# Mutating an antibody Fv against an Undibacterium monooxygenase

The target, an antibiotic biosynthesis monooxygenase from Undibacterium: MFASGYYMTAELRIKDETRVDETLAALLKLASITRTEPGCRLFMLHQDVIDKQHLFLWEGWDNESALATHLAAPHTQTYFALDLTEVLLNVGTAALL

The starting Fv: VH: QVQLVESGGGVVQPGRSLRLSCAASGFTLSDYGMHWVRQAPGKGLEWVALIMYDGGQKYYADSVKGRFTISRDNSKNTVYLQVNTLRAEDTALYYCARGKKGKYRKSAFLLDYWGQGTLVTVSS VL: QSVLTQPPSVSAAPGQMVTISCSGSSSNIGVGKVSWYQHLPGTAPKLLIYDNKKRPSGIPDRFSGSKSGTSVTLGITGLQTGDEADYYCGTQEYFRQTLVFGGGTKLTVL

The site combined strand residues, including Tyr6, Met8 and Glu86 through Val91, with a largely nonpolar helical surface around Leu67, Ala68, Leu71 and Phe80. It also included the acidic Glu64 and Asp83.

Binder residues carry H: or L: for the heavy or light chain, target residues have no prefix, and numbering is sequential along each chain. All structures and binding outcomes were computed, not measured.

## Candidate 1

Asparagine was tried in place of H:Lys106, and predicted binding rose sharply. The lysine had only grazed Leu88 and Asn90. Asparagine packed against Val87 and Leu88, hydrogen-bonded to Asn90 and the Val87 backbone, and paired its own backbone with that of Leu88. The short amide probably let the loop lie closer along the strand. This became the running best.

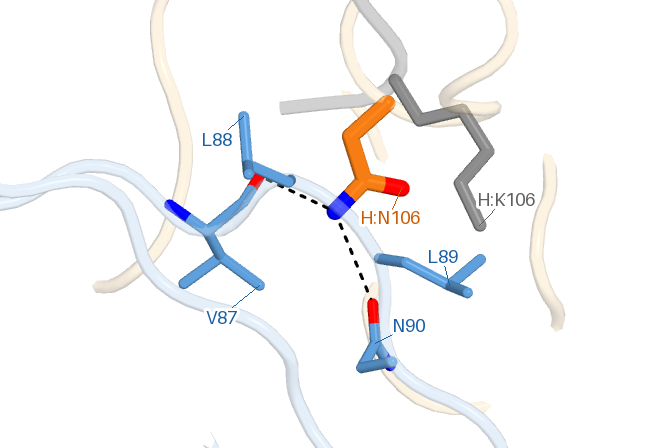
Asparagine (orange) in place of H:Lys106 (gray), with target residues Val87 through Asn90 in blue. Here and below, any dashes link polar atoms that lie close in one sampled model; only those that persist from model to model count as bonds in the text.

## Candidate 2

With leucine in place of H:Arg105, the binder was predicted to fall far short of the running best. Arginine had rested on Leu89 and hydrogen-bonded to the Asn90 backbone. Leucine engaged Val87 instead, and H:Asn106 lost hold of Leu88, suggesting that the loop had slipped along the strand.

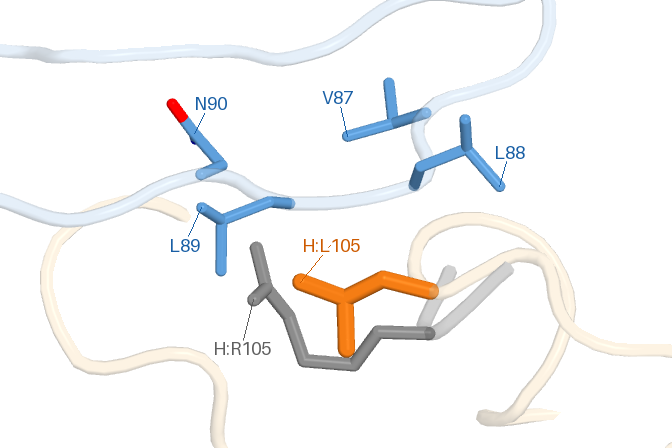
Leucine in place of H:Arg105 near Val87 through Asn90, with the old binder overlaid on the new pose.

## Candidate 3

Phenylalanine in place of L:Tyr94 left the predicted advantage with the running best. The ring still met Met8, Leu71 and Asn90 and added Leu67, but the residue's backbone hydrogen bond to Asn90 disappeared. Removing the hydroxyl may have changed how it was seated.

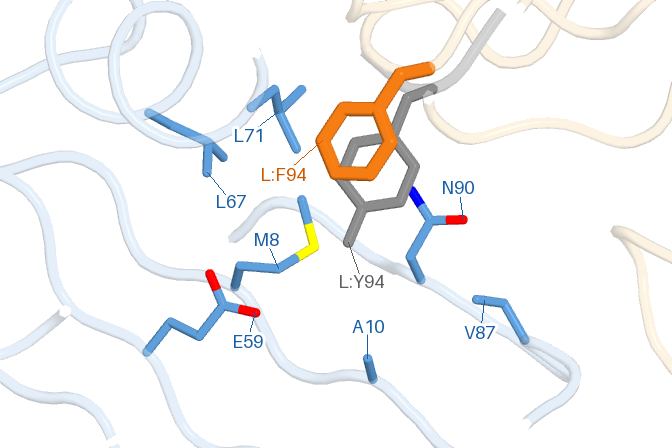
Phenylalanine in place of L:Tyr94, with Met8, Leu67, Leu71 and Asn90.

## Candidate 4

Serine in place of H:Asn106 was tried with glutamine in place of L:Gly30, and modelled binding dropped steeply. The asparagine had bonded along the strand, while the glycine had skimmed Phe80. No reliable pose emerged, so contacts could not explain the loss, and neither mutation could be blamed alone.

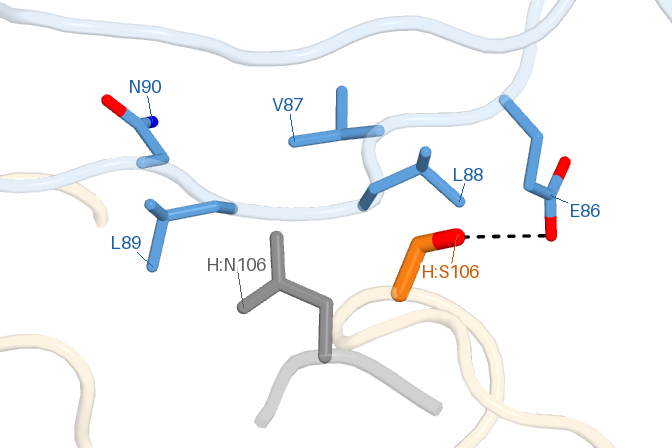
Serine in place of H:Asn106, with Glu86 through Asn90.

## Candidate 5

With lysine in place of L:Arg96, the binder was predicted to match the running best, which was retained. Arginine's salt bridge to Glu64 vanished, and lysine found no lasting partner. Either the bridge mattered little or a new contact between L:Lys33 and Glu86 offset it.

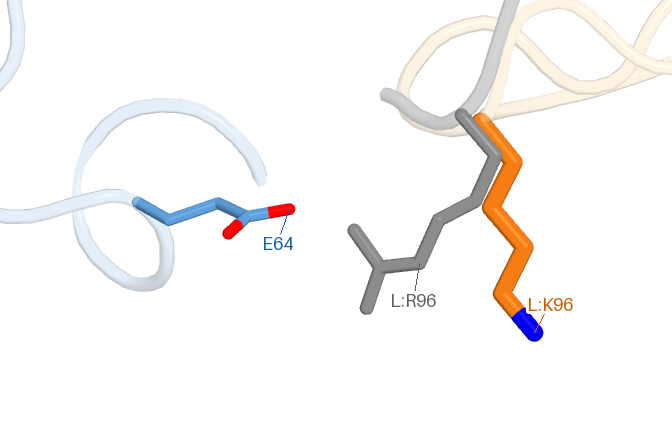
Lysine in place of L:Arg96, with Glu64.

## Candidate 6

Serine in place of L:Lys33, together with asparagine in place of L:Gln97, gave the candidate a predicted advantage over the running best. Lysine had brushed Glu86, and glutamine had hydrogen-bonded to the Asn90 backbone. Neither replacement touched the target consistently, but salt bridges formed from L:Asp51 to Lys15 and from L:Lys53 to Asp83. The benefit seemed indirect and could not be assigned to either mutation. Both were carried forward.

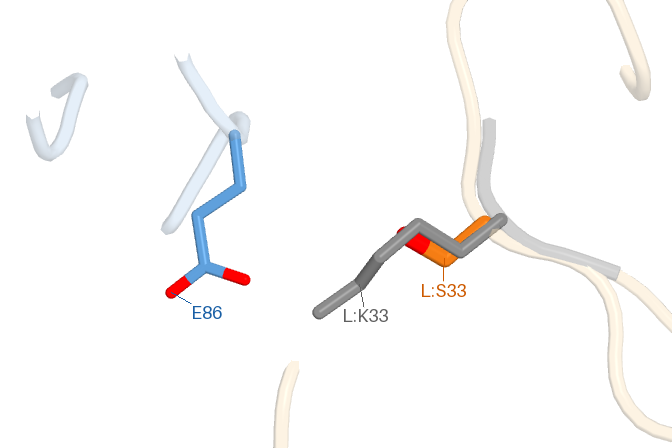
Serine in place of L:Lys33, with Glu86.

## Candidate 7

Lysine was tried in place of L:Phe95, and computed binding fell heavily. The ring had nestled among Tyr6, Glu64, Leu67, Ala68 and Leu71. Lysine kept only Glu64 and Leu67, and neighbouring L:Tyr94 lost Leu71. A flexible, charged chain probably covered this mostly hydrophobic patch poorly.

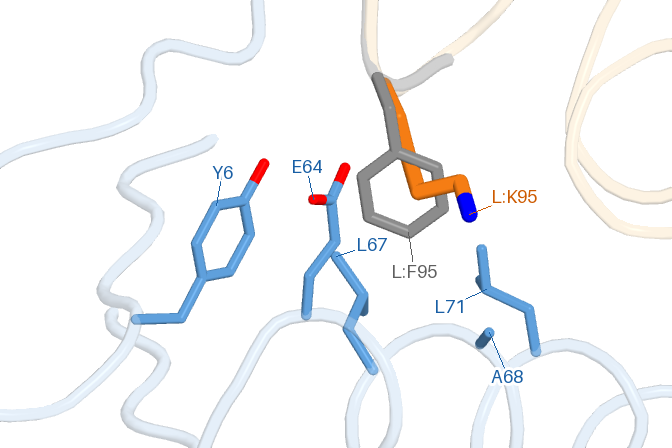
Lysine in place of L:Phe95, with Tyr6, Glu64, Leu67, Ala68 and Leu71.

## Candidate 8

With proline in place of H:Ser107, the binder was expected to trail the running best by a wide margin. Serine had scarcely reached Leu88, and proline made no stable contact. Nearby, however, H:Tyr104 lost hydrogen bonds to Glu11 and His54, and H:Arg105 lost its bond to the Asn90 backbone. Proline's constrained backbone likely reshaped the loop, at a cost that new salt bridges to Glu11 and Glu86 did not repay.

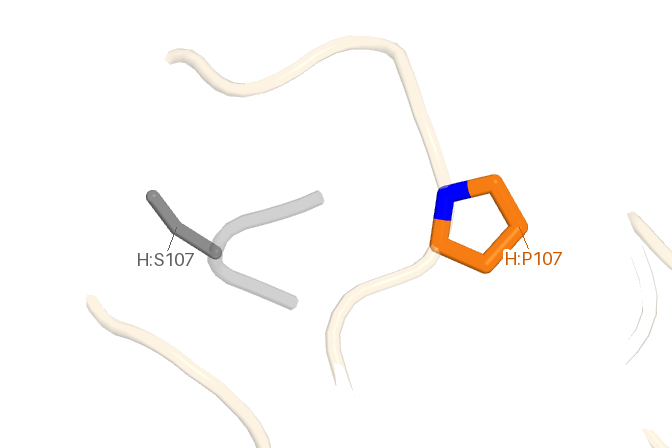
Proline in place of H:Ser107, with the old binder overlaid on the new pose.

## Candidate 9

Set against the running best, lysine in place of L:Gln92 had the predicted advantage. Both residues made only glancing contact with Asn90, while the H:Tyr104 bond to His54 and the L:Asp51 bridge to Lys15 were lost. The contacts did not explain the gain. The lysine was carried forward.

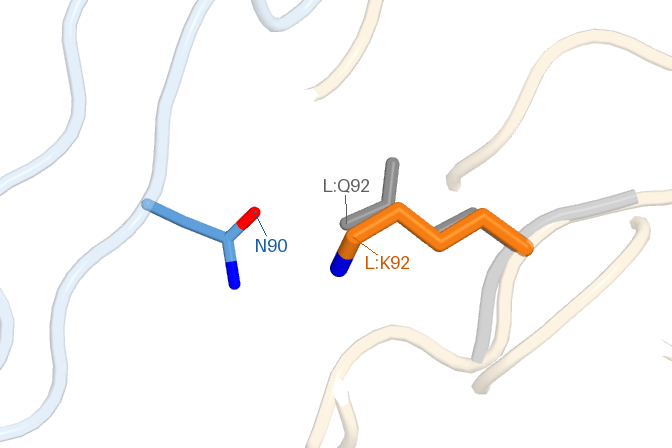
Lysine in place of L:Gln92, with Asn90.

## Candidate 10

Valine was tried in place of L:Ser26, and predicted binding dropped. Like serine, it lay against Leu71 and Ala72, and the His54 and Lys15 interactions returned, but L:Val31 parted from Leu71. The larger side chain may have disturbed the loop's fit on the helix.

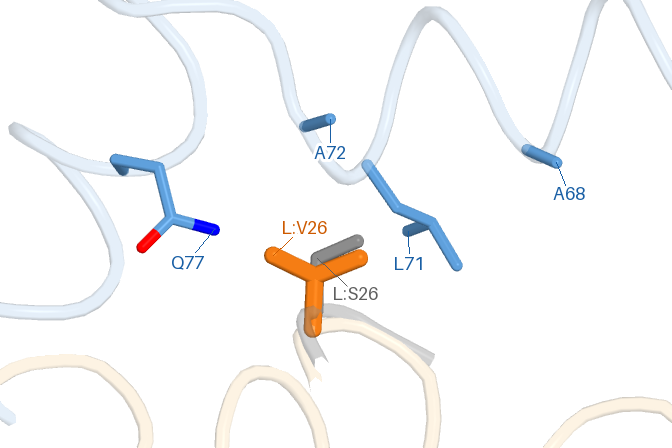
Valine in place of L:Ser26, with Ala68, Leu71, Ala72 and Gln77.

## Candidate 11

With leucine in place of H:Arg105 and histidine in place of L:Asn97, modelled binding was about level with the running best. Leucine kept the Leu89 contact but lacked arginine's bond to the Asn90 backbone. Histidine, unlike the disengaged asparagine, bonded to that backbone, and L:Lys92 also bonded to Asn90. These bonds may have compensated for a mutation that was costly in candidate 2, although the background had changed too. Neither mutation was kept.

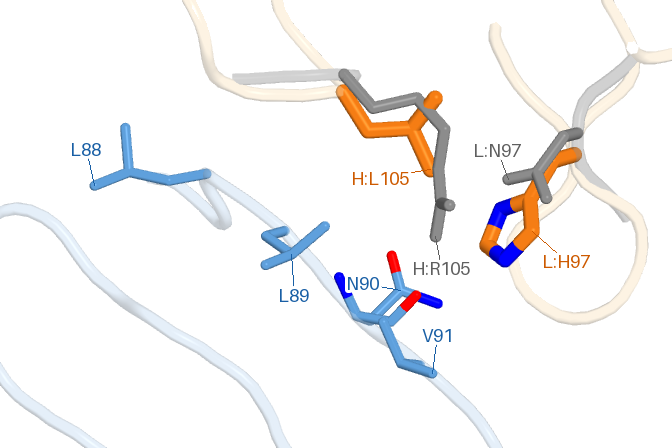
Leucine in place of H:Arg105 and histidine in place of L:Asn97, with Leu88 through Val91.

## Candidate 12

Phenylalanine in place of H:Tyr104 produced a predicted tie with the running best. Either ring leaned on Leu88, so the hydroxyl seemed dispensable in this background. Tyrosine stayed.

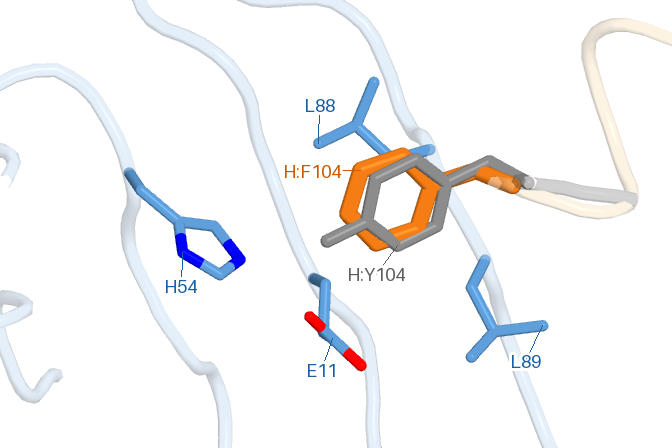
Phenylalanine in place of H:Tyr104, with Glu11, His54, Leu88 and Leu89.

## Candidate 13

Glutamine was tried in place of L:Ser26, and computed binding declined. It preserved the contacts with Leu71 and Ala72 and also reached Gln77, so the contacts offered no clear cause. Taken with the valine result, this suggested a preference for a small residue.

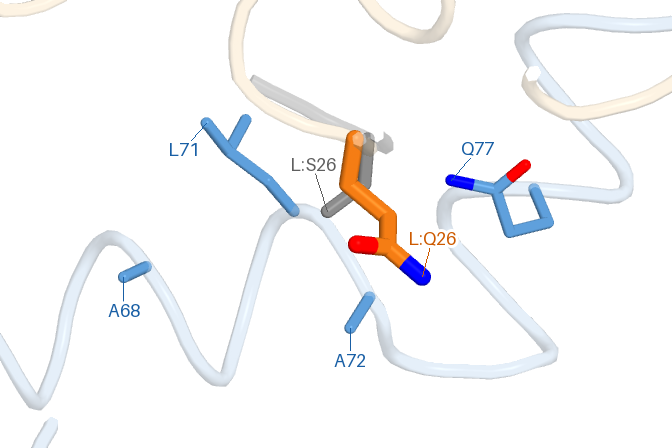
Glutamine in place of L:Ser26, with Ala68, Leu71, Ala72 and Gln77.

## Candidate 14

With isoleucine in place of L:Tyr94, the binder was predicted to underperform the running best severely. Contacts with Met8 and Asn90 survived, including the backbone hydrogen bond, but Leu71 was lost. The shorter, branched chain apparently could not span strand and helix as a ring did, which would fit phenylalanine's smaller penalty.

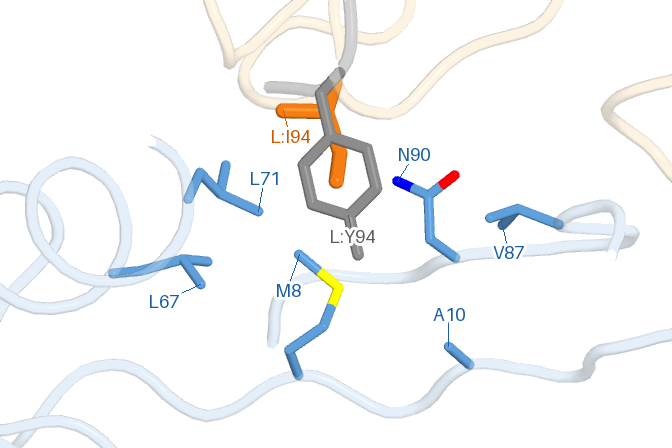
Isoleucine in place of L:Tyr94, with Met8, Leu67, Leu71 and Asn90.

## Candidate 15

Tyrosine in place of L:Lys53 roughly tied the running best in predicted binding. The salt bridge with Asp83 gave way to a faint touch, suggesting that the charge pair had added little, as is common where water competes. Lysine stayed.

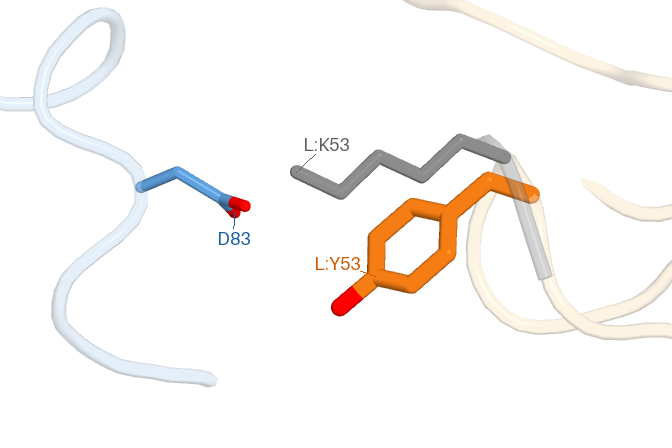
Tyrosine in place of L:Lys53, with Asp83.

## Candidate 16

Threonine in place of L:Ser27 was tried with glycine in place of L:Tyr94, and predicted binding plunged. Serine had only skirted Leu71, whereas tyrosine had engaged Met8, Leu71 and Asn90. The new complex could not be modelled with confidence. Losing the ring was the likelier cause, given candidate 14, but the mutations were not separated.

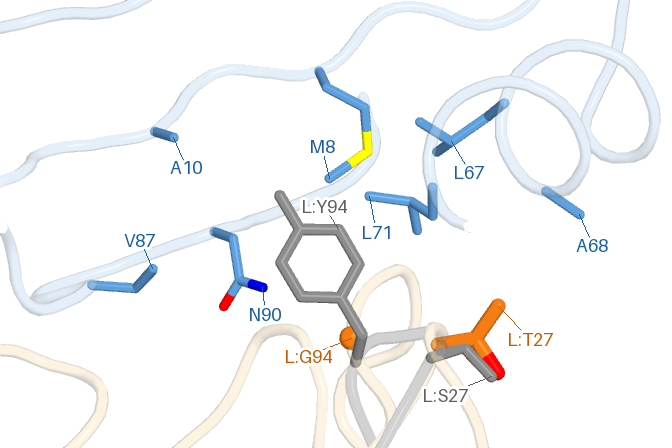
Glycine in place of L:Tyr94 and threonine in place of L:Ser27, with Met8, Leu71 and Asn90.

## Candidate 17

With asparagine in place of H:Arg105, the binder was expected to bind more weakly than the running best. The Leu89 contact remained, but the bond to the Asn90 backbone went, as did the H:Asn106 bond to Asn90. Asparagine was perhaps too short to stand in for arginine, and a new bond from L:Lys92 to Asn90 did not appear to compensate.

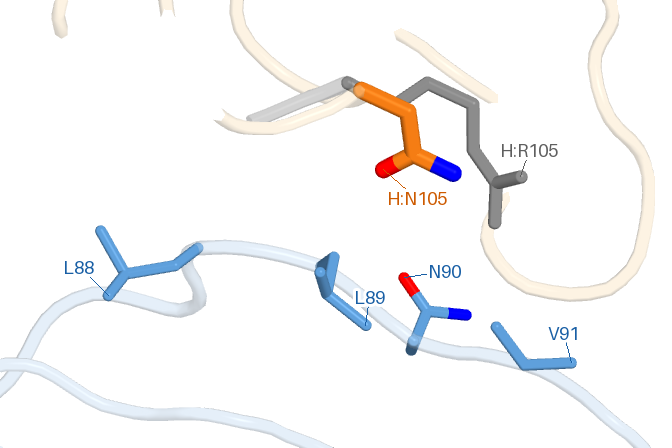
Asparagine in place of H:Arg105, with Leu88 through Val91.

## Candidate 18

Glutamine in place of L:Ser27 came out about even with the running best in modelled binding. Serine had lightly touched Leu71, and glutamine added only a similar touch on Ala68, consistent with a peripheral position. The mutation was not kept.

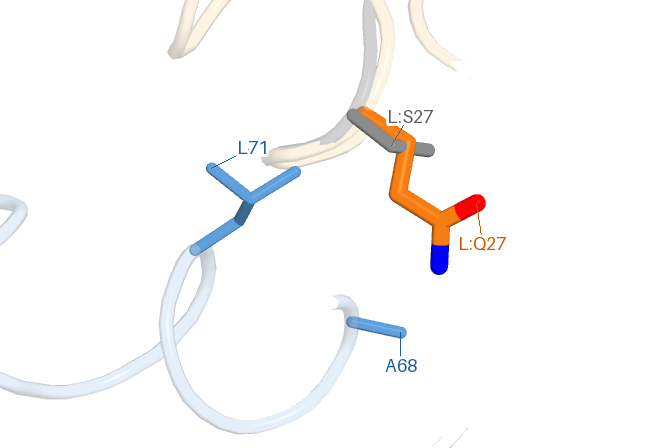
Glutamine in place of L:Ser27, with Ala68 and Leu71.

## What this target wants from a binder

Candidate 9 was the overall best, with far better predicted binding than the start. It carried the mutations to H:Asn106, L:Ser33, L:Lys92 and L:Asn97.

Its sequence: VH: QVQLVESGGGVVQPGRSLRLSCAASGFTLSDYGMHWVRQAPGKGLEWVALIMYDGGQKYYADSVKGRFTISRDNSKNTVYLQVNTLRAEDTALYYCARGKKGKYRNSAFLLDYWGQGTLVTVSS VL: QSVLTQPPSVSAAPGQMVTISCSGSSSNIGVGSVSWYQHLPGTAPKLLIYDNKKRPSGIPDRFSGSKSGTSVTLGITGLQTGDEADYYCGTKEYFRNTLVFGGGTKLTVL

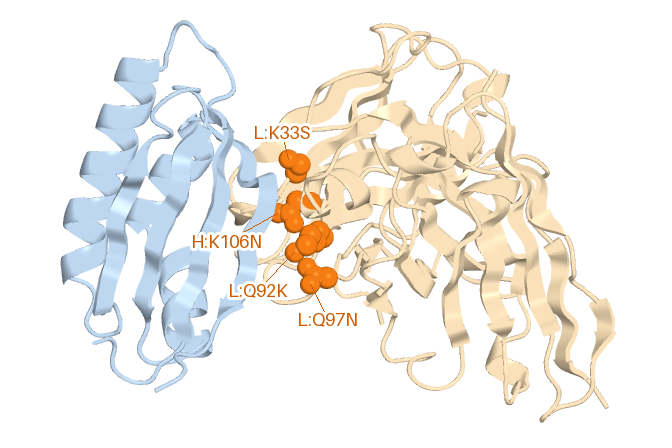
The final complex, with the target pale blue, the binder pale orange and side chains that differ from the start as orange spheres.

Along the strand from Val87 to Asn90, the predictions favored hydrogen bonding, with a short amide at H:106 and arginine at H:105, supported by either tyrosine or phenylalanine at H:104. Over Tyr6, Met8, Leu67 and Leu71, they favored aromatic rings, namely tyrosine at L:94 and phenylalanine at L:95, with a small serine at L:26. They also preferred L:Lys92 and the pairing of L:Ser33 with L:Asn97, for reasons that direct contacts left unclear.

The salt bridges to Glu64 and Asp83 each seemed expendable. The predictions argued against proline at H:107, larger residues at L:26, loss of the ring at L:94 or L:95, and giving up the heavy chain's hydrogen bonds to the strand without replacing them.